Reshaping a minibinder against an M48 family peptidase

We start with a three-helix minibinder of 73 residues, modelled against a helical patch on an M48 family peptidase. Everything said here about structure and binding comes from computational prediction, and none of it is measured.

The target sequence is: MAKSLKDRFLSLFQKWQKARFQGKLEKILTELTEKNGIEIYGNLSIEIANLDTLALIKGNKIYVDFKARKLPDYALKYIIAHELAHLMVKRHTKKFWDIVRQIYPEYEKGRRKLLEVKSG

The starting binder is: SLFAELTPEERRKVLGAFALLRRIMEVDLPDEEEEEAAREMLRFLEVMHPNPKMKAVFAQMLDRYEAAVDAQQ

Co-folded model of the target and the binder:
Amino acid sequence: MAKSLKDRFLSLFQKWQKARFQGKLEKILTELTEKNGIEIYGNLSIEIANLDTLALIKGNKIYVDFKARKLPDYALKYIIAHELAHLMVKRHTKKFWDIVRQIYPEYEKGRRKLLEVKSG
Amino acid sequence: SLFAELTPEERRKVLGAFALLRRIMEVDLPDEEEEEAAREMLRFLEVMHPNPKMKAVFAQMLDRYEAAVDAQQ
């Protein structure tokens, strides 16, 4: 059955939104990993997903929820730095936060933004 | 061409929709502006809905963007 122009536009719009967000996520990941010399076994990658949380890391891949595209870049950087830190430390200990700060020294602004979004 | 067969008023509407589509697809708009532009595009599509020639002309533009997005995948 042929798609309407409305359906075609909406599909195109969603694909374009995802492509832009994916590119932004990849740029942030590259910035954070290259700046800090982060290396892991295999290739580290990032992709958009539908999640119950904003992000998670599984193996060498970070997954970010599509709705996170609405967050400012500094909050996205915090989210990605947070997941990168989980490569080193599983629990949210002082060591974990030291690593987050090493990866992204300005992380606190992003963390505060996320607390505002979750409470509102 | 199909565009040449449109009335001046029809051409103005289709060109407006083209310009809006280009803005949505080629400019990195803030989220609020992007959502407003998408809503405005849907209004243009409603105007074009009963007009087969306008729909056909706009469909050619969508073909180009769909091909471009698929090539980036």

The target presents a hydrophobic stripe of Leu5, Phe9, Leu12, Phe13 and Trp16. The binder covers it with Leu21, Ile24 and Met25 from helix 1, Ala38, Met41, Leu42 and Leu45 from helix 2, and Phe58, Leu62, Tyr65 and Val69 from helix 3. Around the edge, binder carboxylates pair with the target's Arg8, Lys15, Arg20 and Lys70. Every swap is in the binder, and each variant is built on and compared with the current lead, initially this design.

We flag L21N with E35P as probably far looser than the start. The model cannot place this variant on the target with confidence. Leu21 in helix 1 had rested against the target's Phe9, and Glu35 in helix 2 had paired with its Lys70. A polar asparagine suits an aromatic neighbour poorly, and proline can disrupt a helix, so either could be responsible.

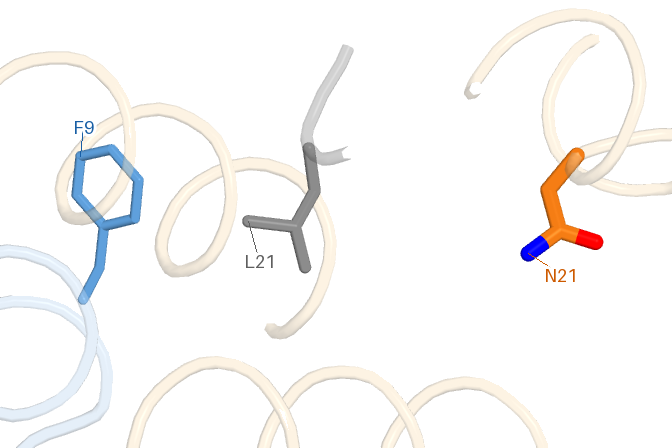
L21N beside the target's Phe9, with the variant laid onto the earlier design's pose; in close-ups the old side chain is gray, the new one orange and target residues blue. In every panel, a dashed line is a polar contact in that particular model; the text goes by what most predictions agree on, which may be fewer bonds.

For L42M with M48I, both in helix 2, the model expects binding to hold. Methionine, flexible and similar in size to leucine, keeps the contacts with the target's Lys6, Phe9 and Leu10. Ile48 only grazes the target's Leu5, where Met48 had no lasting contact. The lead stays.

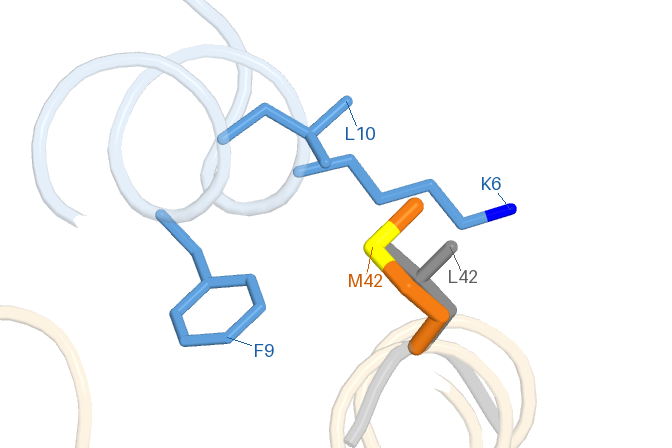
L42M with the target's Lys6, Phe9 and Leu10.

M25F with Q72M appears beneficial to predicted binding. Met25 lay against the target's Leu12 and Trp16. Phe25 gives up a backbone hydrogen bond to Trp16 but keeps both neighbours and adds Phe9 and Phe13, plausibly because a flat ring fits well among aromatics. In helix 3, Met72 reaches the target's Trp16 and Ala19, where glutamine made no stable contact. The binder's Glu35 also gains a salt bridge to the target's Arg69. Both swaps enter the current lead.

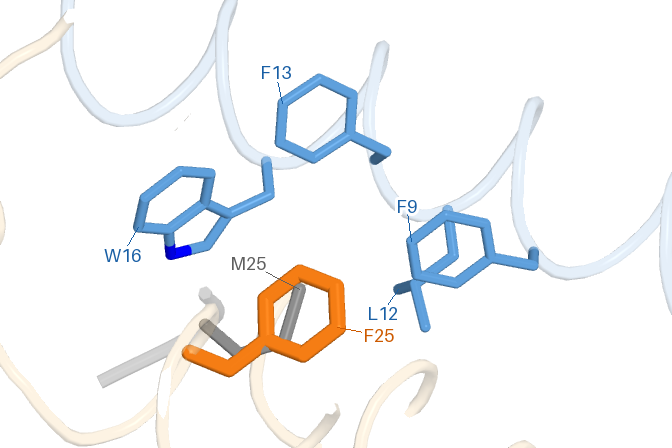
M25F with the target's Phe9, Leu12, Phe13 and Trp16.

With D31E and E34Y in helix 2, the binder may well bind the target more avidly. Asp31 hardly reached the target's Arg20 and Arg69. Glutamate, one carbon longer, forms salt bridges with both and hydrogen-bonds to Gln17. Tyr34 stays against the target's Phe13 and Trp16 and replaces a salt bridge to Arg20 with a packing contact. We cannot divide the credit, and both swaps carry forward.

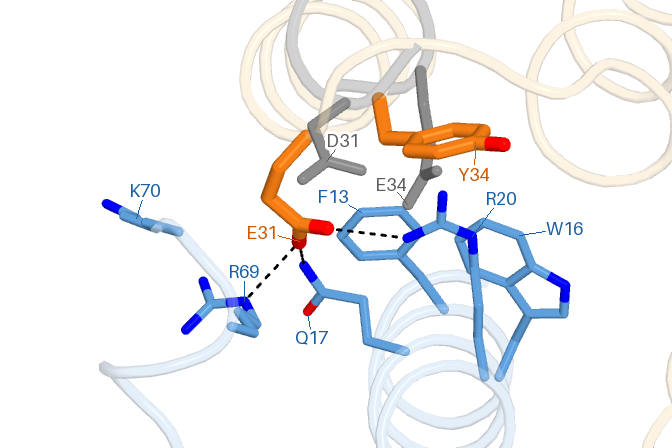
E34Y and D31E with the target's Phe13, Trp16, Gln17, Arg20, Arg69 and Lys70.

Carrying F25W and E31D, the binder is predicted to be severely impaired in binding relative to the current lead. Trp25 keeps the target's Leu12 and Trp16 but loses Phe9 and Phe13, suggesting that the larger ring cannot settle where phenylalanine does. The shorter Asp31 holds the target's Arg20 but loses Gln17 and Arg69. We drop the pair.

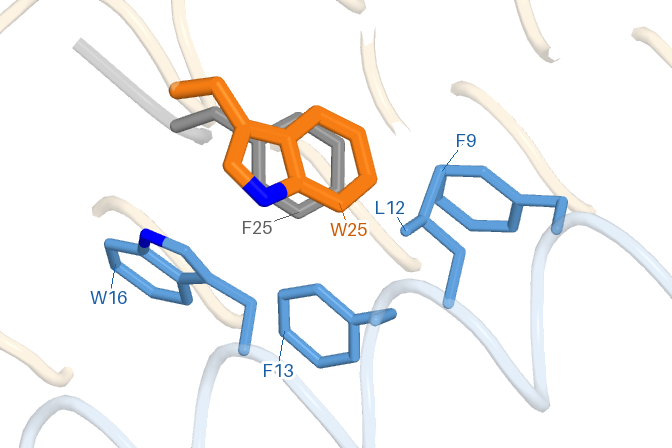
F25W with the target's Phe9, Leu12, Phe13 and Trp16.

Binding-wise, the E5R and E31L variant is modelled as impaired, and the lead stands. Binder position 5, in a loop, has no stable target contact before or after. Leu31 leans on the target's Lys70 but cannot make glutamate's bonds to Gln17, Arg20 and Arg69. A greasy side chain seems a poor match for this polar corner, though the charge reversal at position 5 may also matter.

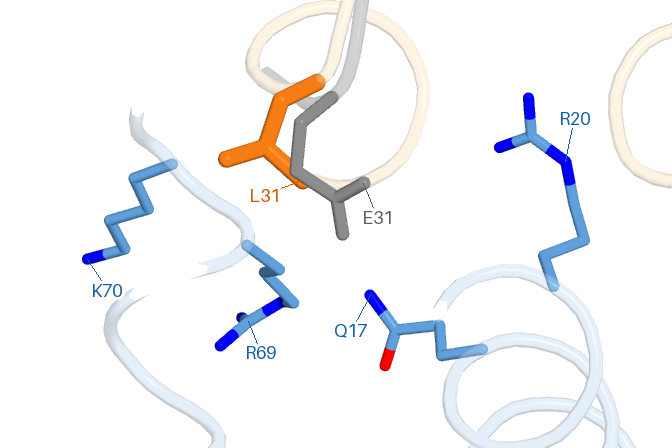
E31L with the target's Gln17, Arg20, Arg69 and Lys70.

We flag E31Q with E46K as probably indistinguishable from the current lead, which we keep. Gln31 also abandons the target's Gln17, Arg20 and Arg69 for Lys70, while Lys46 in helix 2 loses glutamate's salt bridge to the target's Lys6. The contacts do not explain why this costs so little. They do caution us against calling those salt bridges essential.

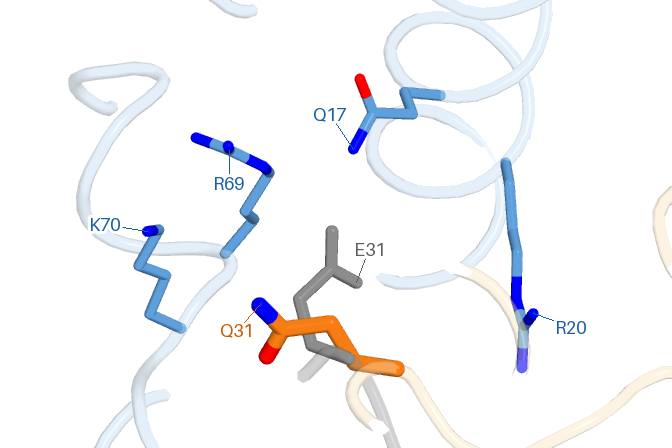
E31Q with the target's Gln17, Arg20, Arg69 and Lys70.

For Y34W with Y65L, the model expects binding to fall sharply. Trp34 keeps the target's Phe13, Trp16 and Arg20 and adds Gln17, and Leu65 in helix 3 still meets its Leu12. But the binder's Phe25 loses Phe13, and its Met72 loses Ala19. The bulky indole may push its neighbours out of place, or the smaller leucine may support them less well. Neither swap is kept.

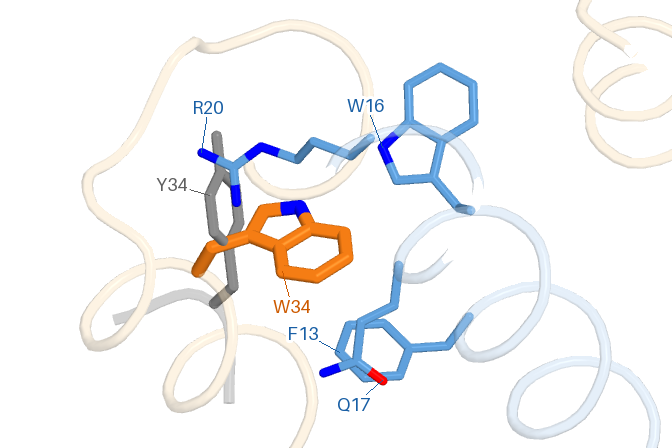
Y34W with the target's Phe13, Trp16, Gln17 and Arg20.

L42Y with Y65E appears detrimental to modelled binding, so we set it aside. Tyr42 retains the target's Lys6 but loses Phe9 and Leu10, perhaps because its ring is too large to turn inward. Glu65 scarcely reaches the target's Leu12 and puts a charge beside the hydrophobic stripe.

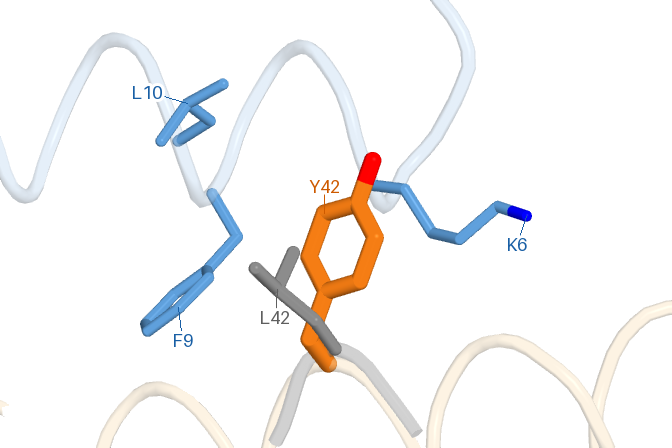
L42Y with the target's Lys6, Phe9 and Leu10.

With Y34Q and M41V, the binder is expected to bind the target much as before. Gln34 still lies against the target's Phe13 and Trp16 and now hydrogen-bonds to Arg20, so an aromatic ring seems unnecessary here. Val41 in helix 2 keeps methionine's contact with the target's Phe9, though the binder's Leu45 slips off that ring. The lead is unchanged.

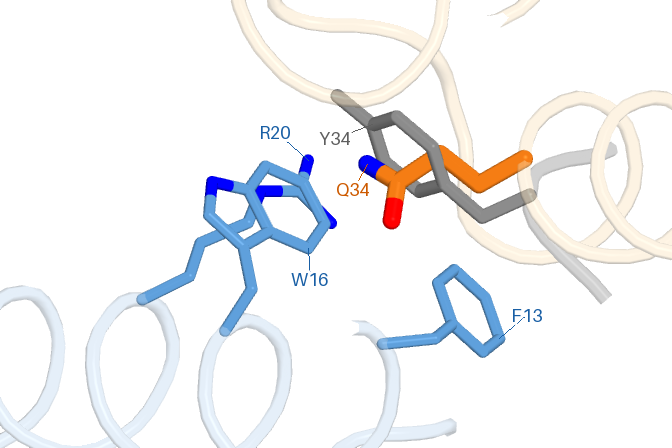
Y34Q with the target's Phe13, Trp16 and Arg20.

Carrying L42M and A59R, the binder is essentially unchanged in predicted binding, and we keep the lead. Met42 again reproduces leucine's contacts. Arg59 in helix 3 only brushes the target's Leu5 and Arg8, as alanine did, so its added length and charge seem to go unused.

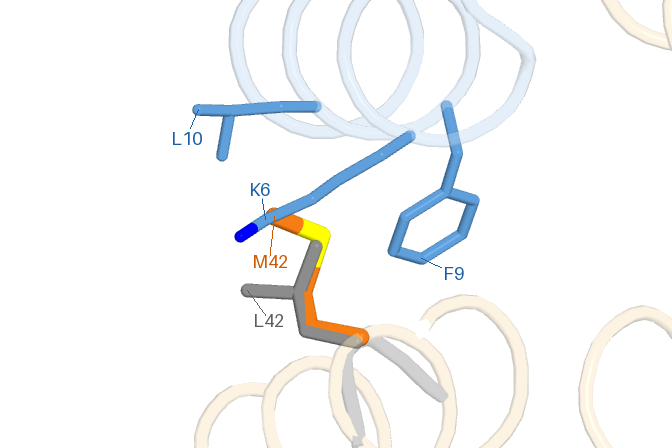
L42M with the target's Lys6, Phe9 and Leu10.

Binding-wise, the D28W and A38R variant is predicted to be impaired. In the loop after helix 1, Trp28 rests on the target's Arg20 but forfeits aspartate's salt bridge. Ala38 sat against the target's Phe9 and Phe13, whereas arginine meets Leu10 and Phe13, and the binder's Leu42 loses Phe9 as well. A long, charged side chain probably crowds this hydrophobic spot. We leave both swaps behind.

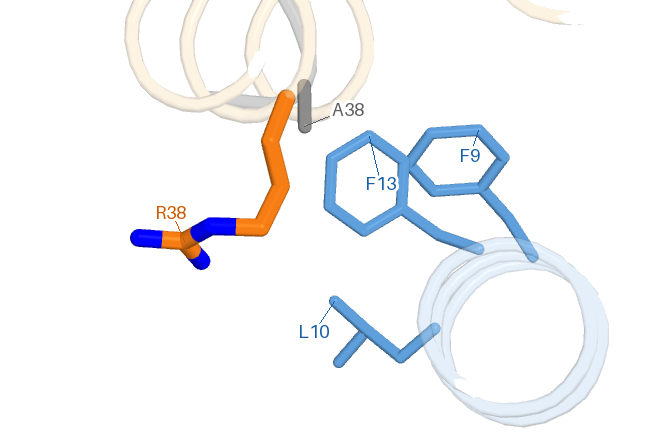
A38R with the target's Phe9, Leu10 and Phe13.

We flag F25M with Y34E, which restores two starting residues, as probably looser than the current lead. Met25 regains its backbone hydrogen bond to the target's Trp16 but loses Phe9 and Phe13. Glu34 keeps the target's Phe13 and trades Trp16 and Arg20 for Gln17 and Lys70, while the binder's Glu31 loses Gln17 and Arg20. Thinner aromatic packing and competition between neighbouring carboxylates are both plausible causes. The lead stays.

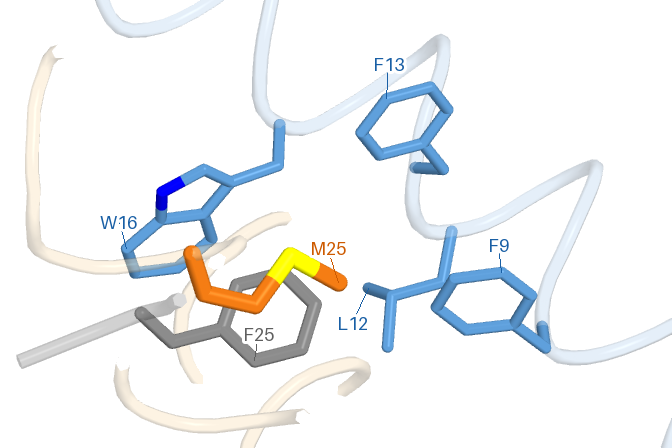
F25M with the target's Phe9, Leu12, Phe13 and Trp16.

For E35A with F58W, the model expects binding to fall, so neither is adopted. Ala35 loses glutamate's salt bridges to the target's Arg69 and Lys70 and makes no lasting contact instead. Trp58 in helix 3 meets the target's Leu5 just as phenylalanine did. The lost charge pairing is the visible explanation, but the larger ring could contribute.

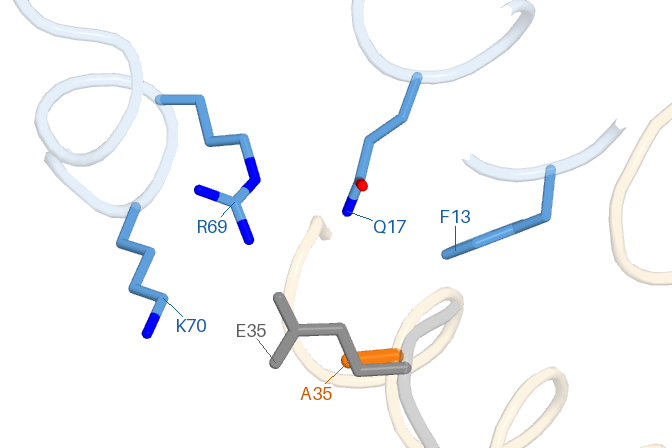
E35A with the target's Phe13, Gln17, Arg69 and Lys70.

M41A with L42T appears detrimental to predicted binding and is not kept. Ala41 still touches the target's Phe9, but with much less surface than methionine. Thr42 holds Lys6 and loses Phe9 and Leu10, and the binder's Tyr65 comes away from the target's Leu12. Trimming these neighbours together may leave a gap, and threonine, polar and branched near the backbone, is also a weaker helix former.

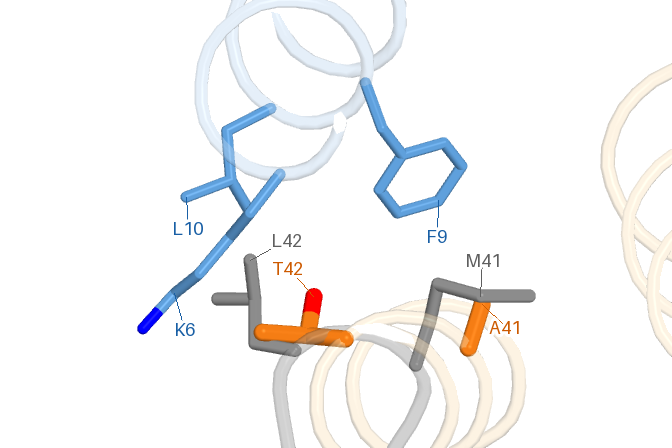
L42T and M41A with the target's Lys6, Phe9 and Leu10.

With Y34A and L42A, the binder may well bind the target more avidly, according to the model. Ala34 keeps the target's Phe13 and Trp16 and loses Arg20. Ala42 gives up Phe9 but, unlike tyrosine or threonine, keeps Leu10 along with Lys6. The binder's Glu35 now reaches the target's Phe13 and hydrogen-bonds to Gln17, and its Leu45 gains Lys6, although its Tyr65 loses Leu12. Small, helix-favoring alanines may let helix 2 settle closer. Both swaps join the current lead.

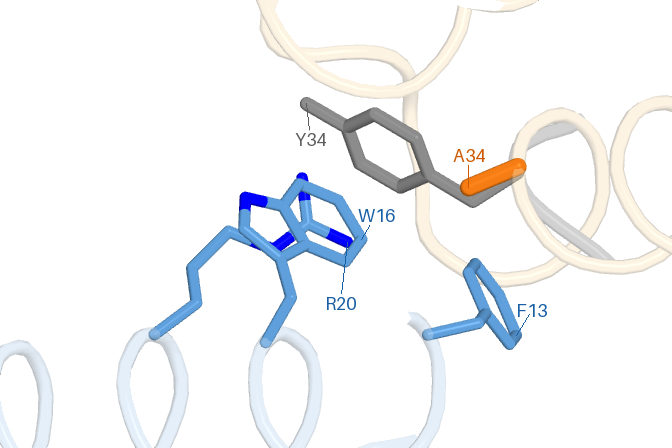
Y34A with the target's Phe13, Trp16 and Arg20.

Carrying P30G and A59N, the binder is modelled as about equal in binding to the current lead, which stays. Gly30, in the loop, only skims the target's Arg20, as proline did. Asn59 adds hydrogen bonding to the target's Arg8, including a backbone bond. That gain may be offset as the binder's Glu31 loses Gln17 and its Leu62 loses Phe9.

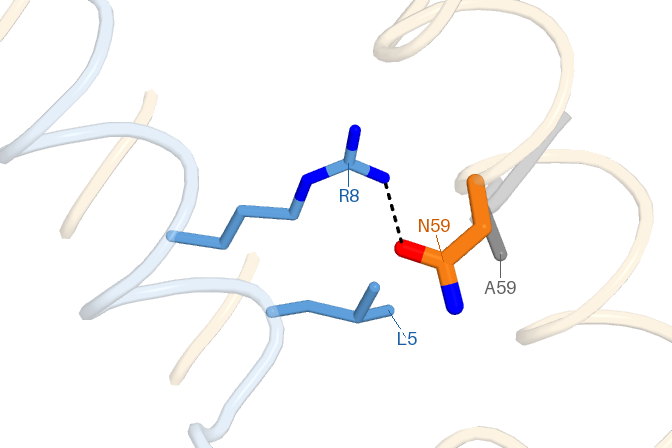
A59N with the target's Leu5 and Arg8.

Binding-wise, the F58L and E66D variant is predicted to be unchanged, and we keep the lead. Leu58 preserves the hydrophobic contact with the target's Leu5. Asp66, also in helix 3, stays against the target's Leu12 and switches its salt bridge from Arg8 to Lys15, apparently an even trade.

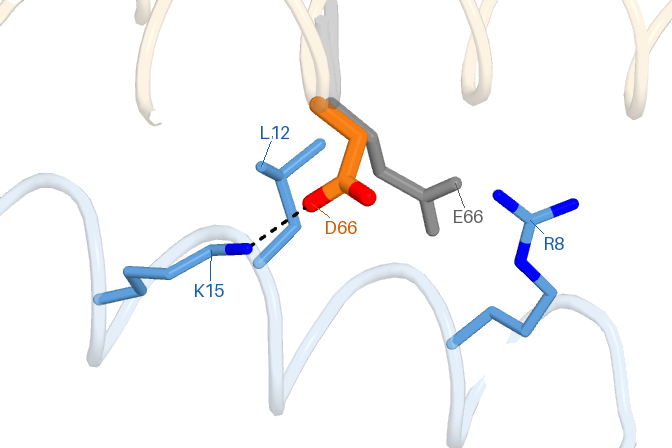
E66D with the target's Arg8, Leu12 and Lys15.

The best design overall is the variant that introduced Y34A and L42A. It differs from the start by M25F, D31E, E34A, L42A and Q72M, has a confidently modelled interface, and is predicted to bind far better.

Its sequence is: SLFAELTPEERRKVLGAFALLRRIFEVDLPEEEAEEAAREMARFLEVMHPNPKMKAVFAQMLDRYEAAVDAMQ

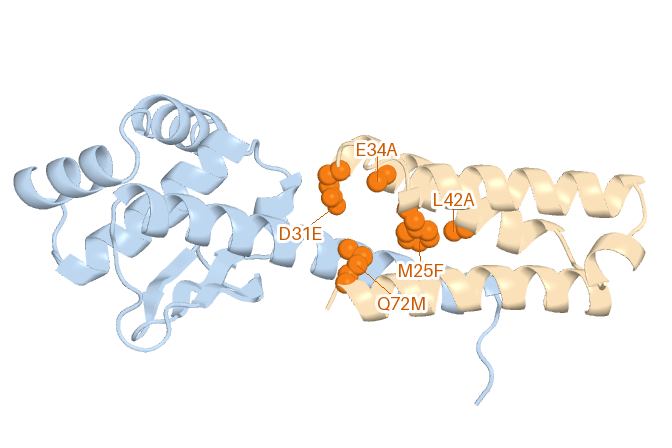
The whole final complex, with the target pale blue, the binder pale orange and side chains that differ from the start as orange spheres.

So what does this target want? Because the swaps came in pairs, each preference is an inference. The predictions favor well-fitted hydrophobic cover over the target's Phe9, Leu12, Phe13 and Trp16. On the binder, that means phenylalanine at 25, methionine at 72, and nonpolar side chains retained at 21, 24, 41, 45, 58, 62 and 69. Along the contact face of helix 2, they favor alanine at 34, 38 and 42, though somewhat larger residues are tolerated at 34 and 42.

At the rim, they favor acidic binder residues facing the target's positive charges: Asp28, Glu31 and Glu35 toward Arg20, Arg69 and Lys70, and Asp63, Glu66 and Asp70 toward Arg8 and Lys15. There is some latitude, since glutamine at 31 and aspartate at 66 appear tolerated.

The predictions count against variants with excess bulk on the binding face, such as tryptophan at 25 or 34, arginine at 38 or tyrosine at 42. They also disfavor those with asparagine at 21, glutamate at 65, aspartate or leucine at 31, or proline or alanine at 35. What they favor is a snug hydrophobic centre, with acidic side chains long enough to reach the basic rim.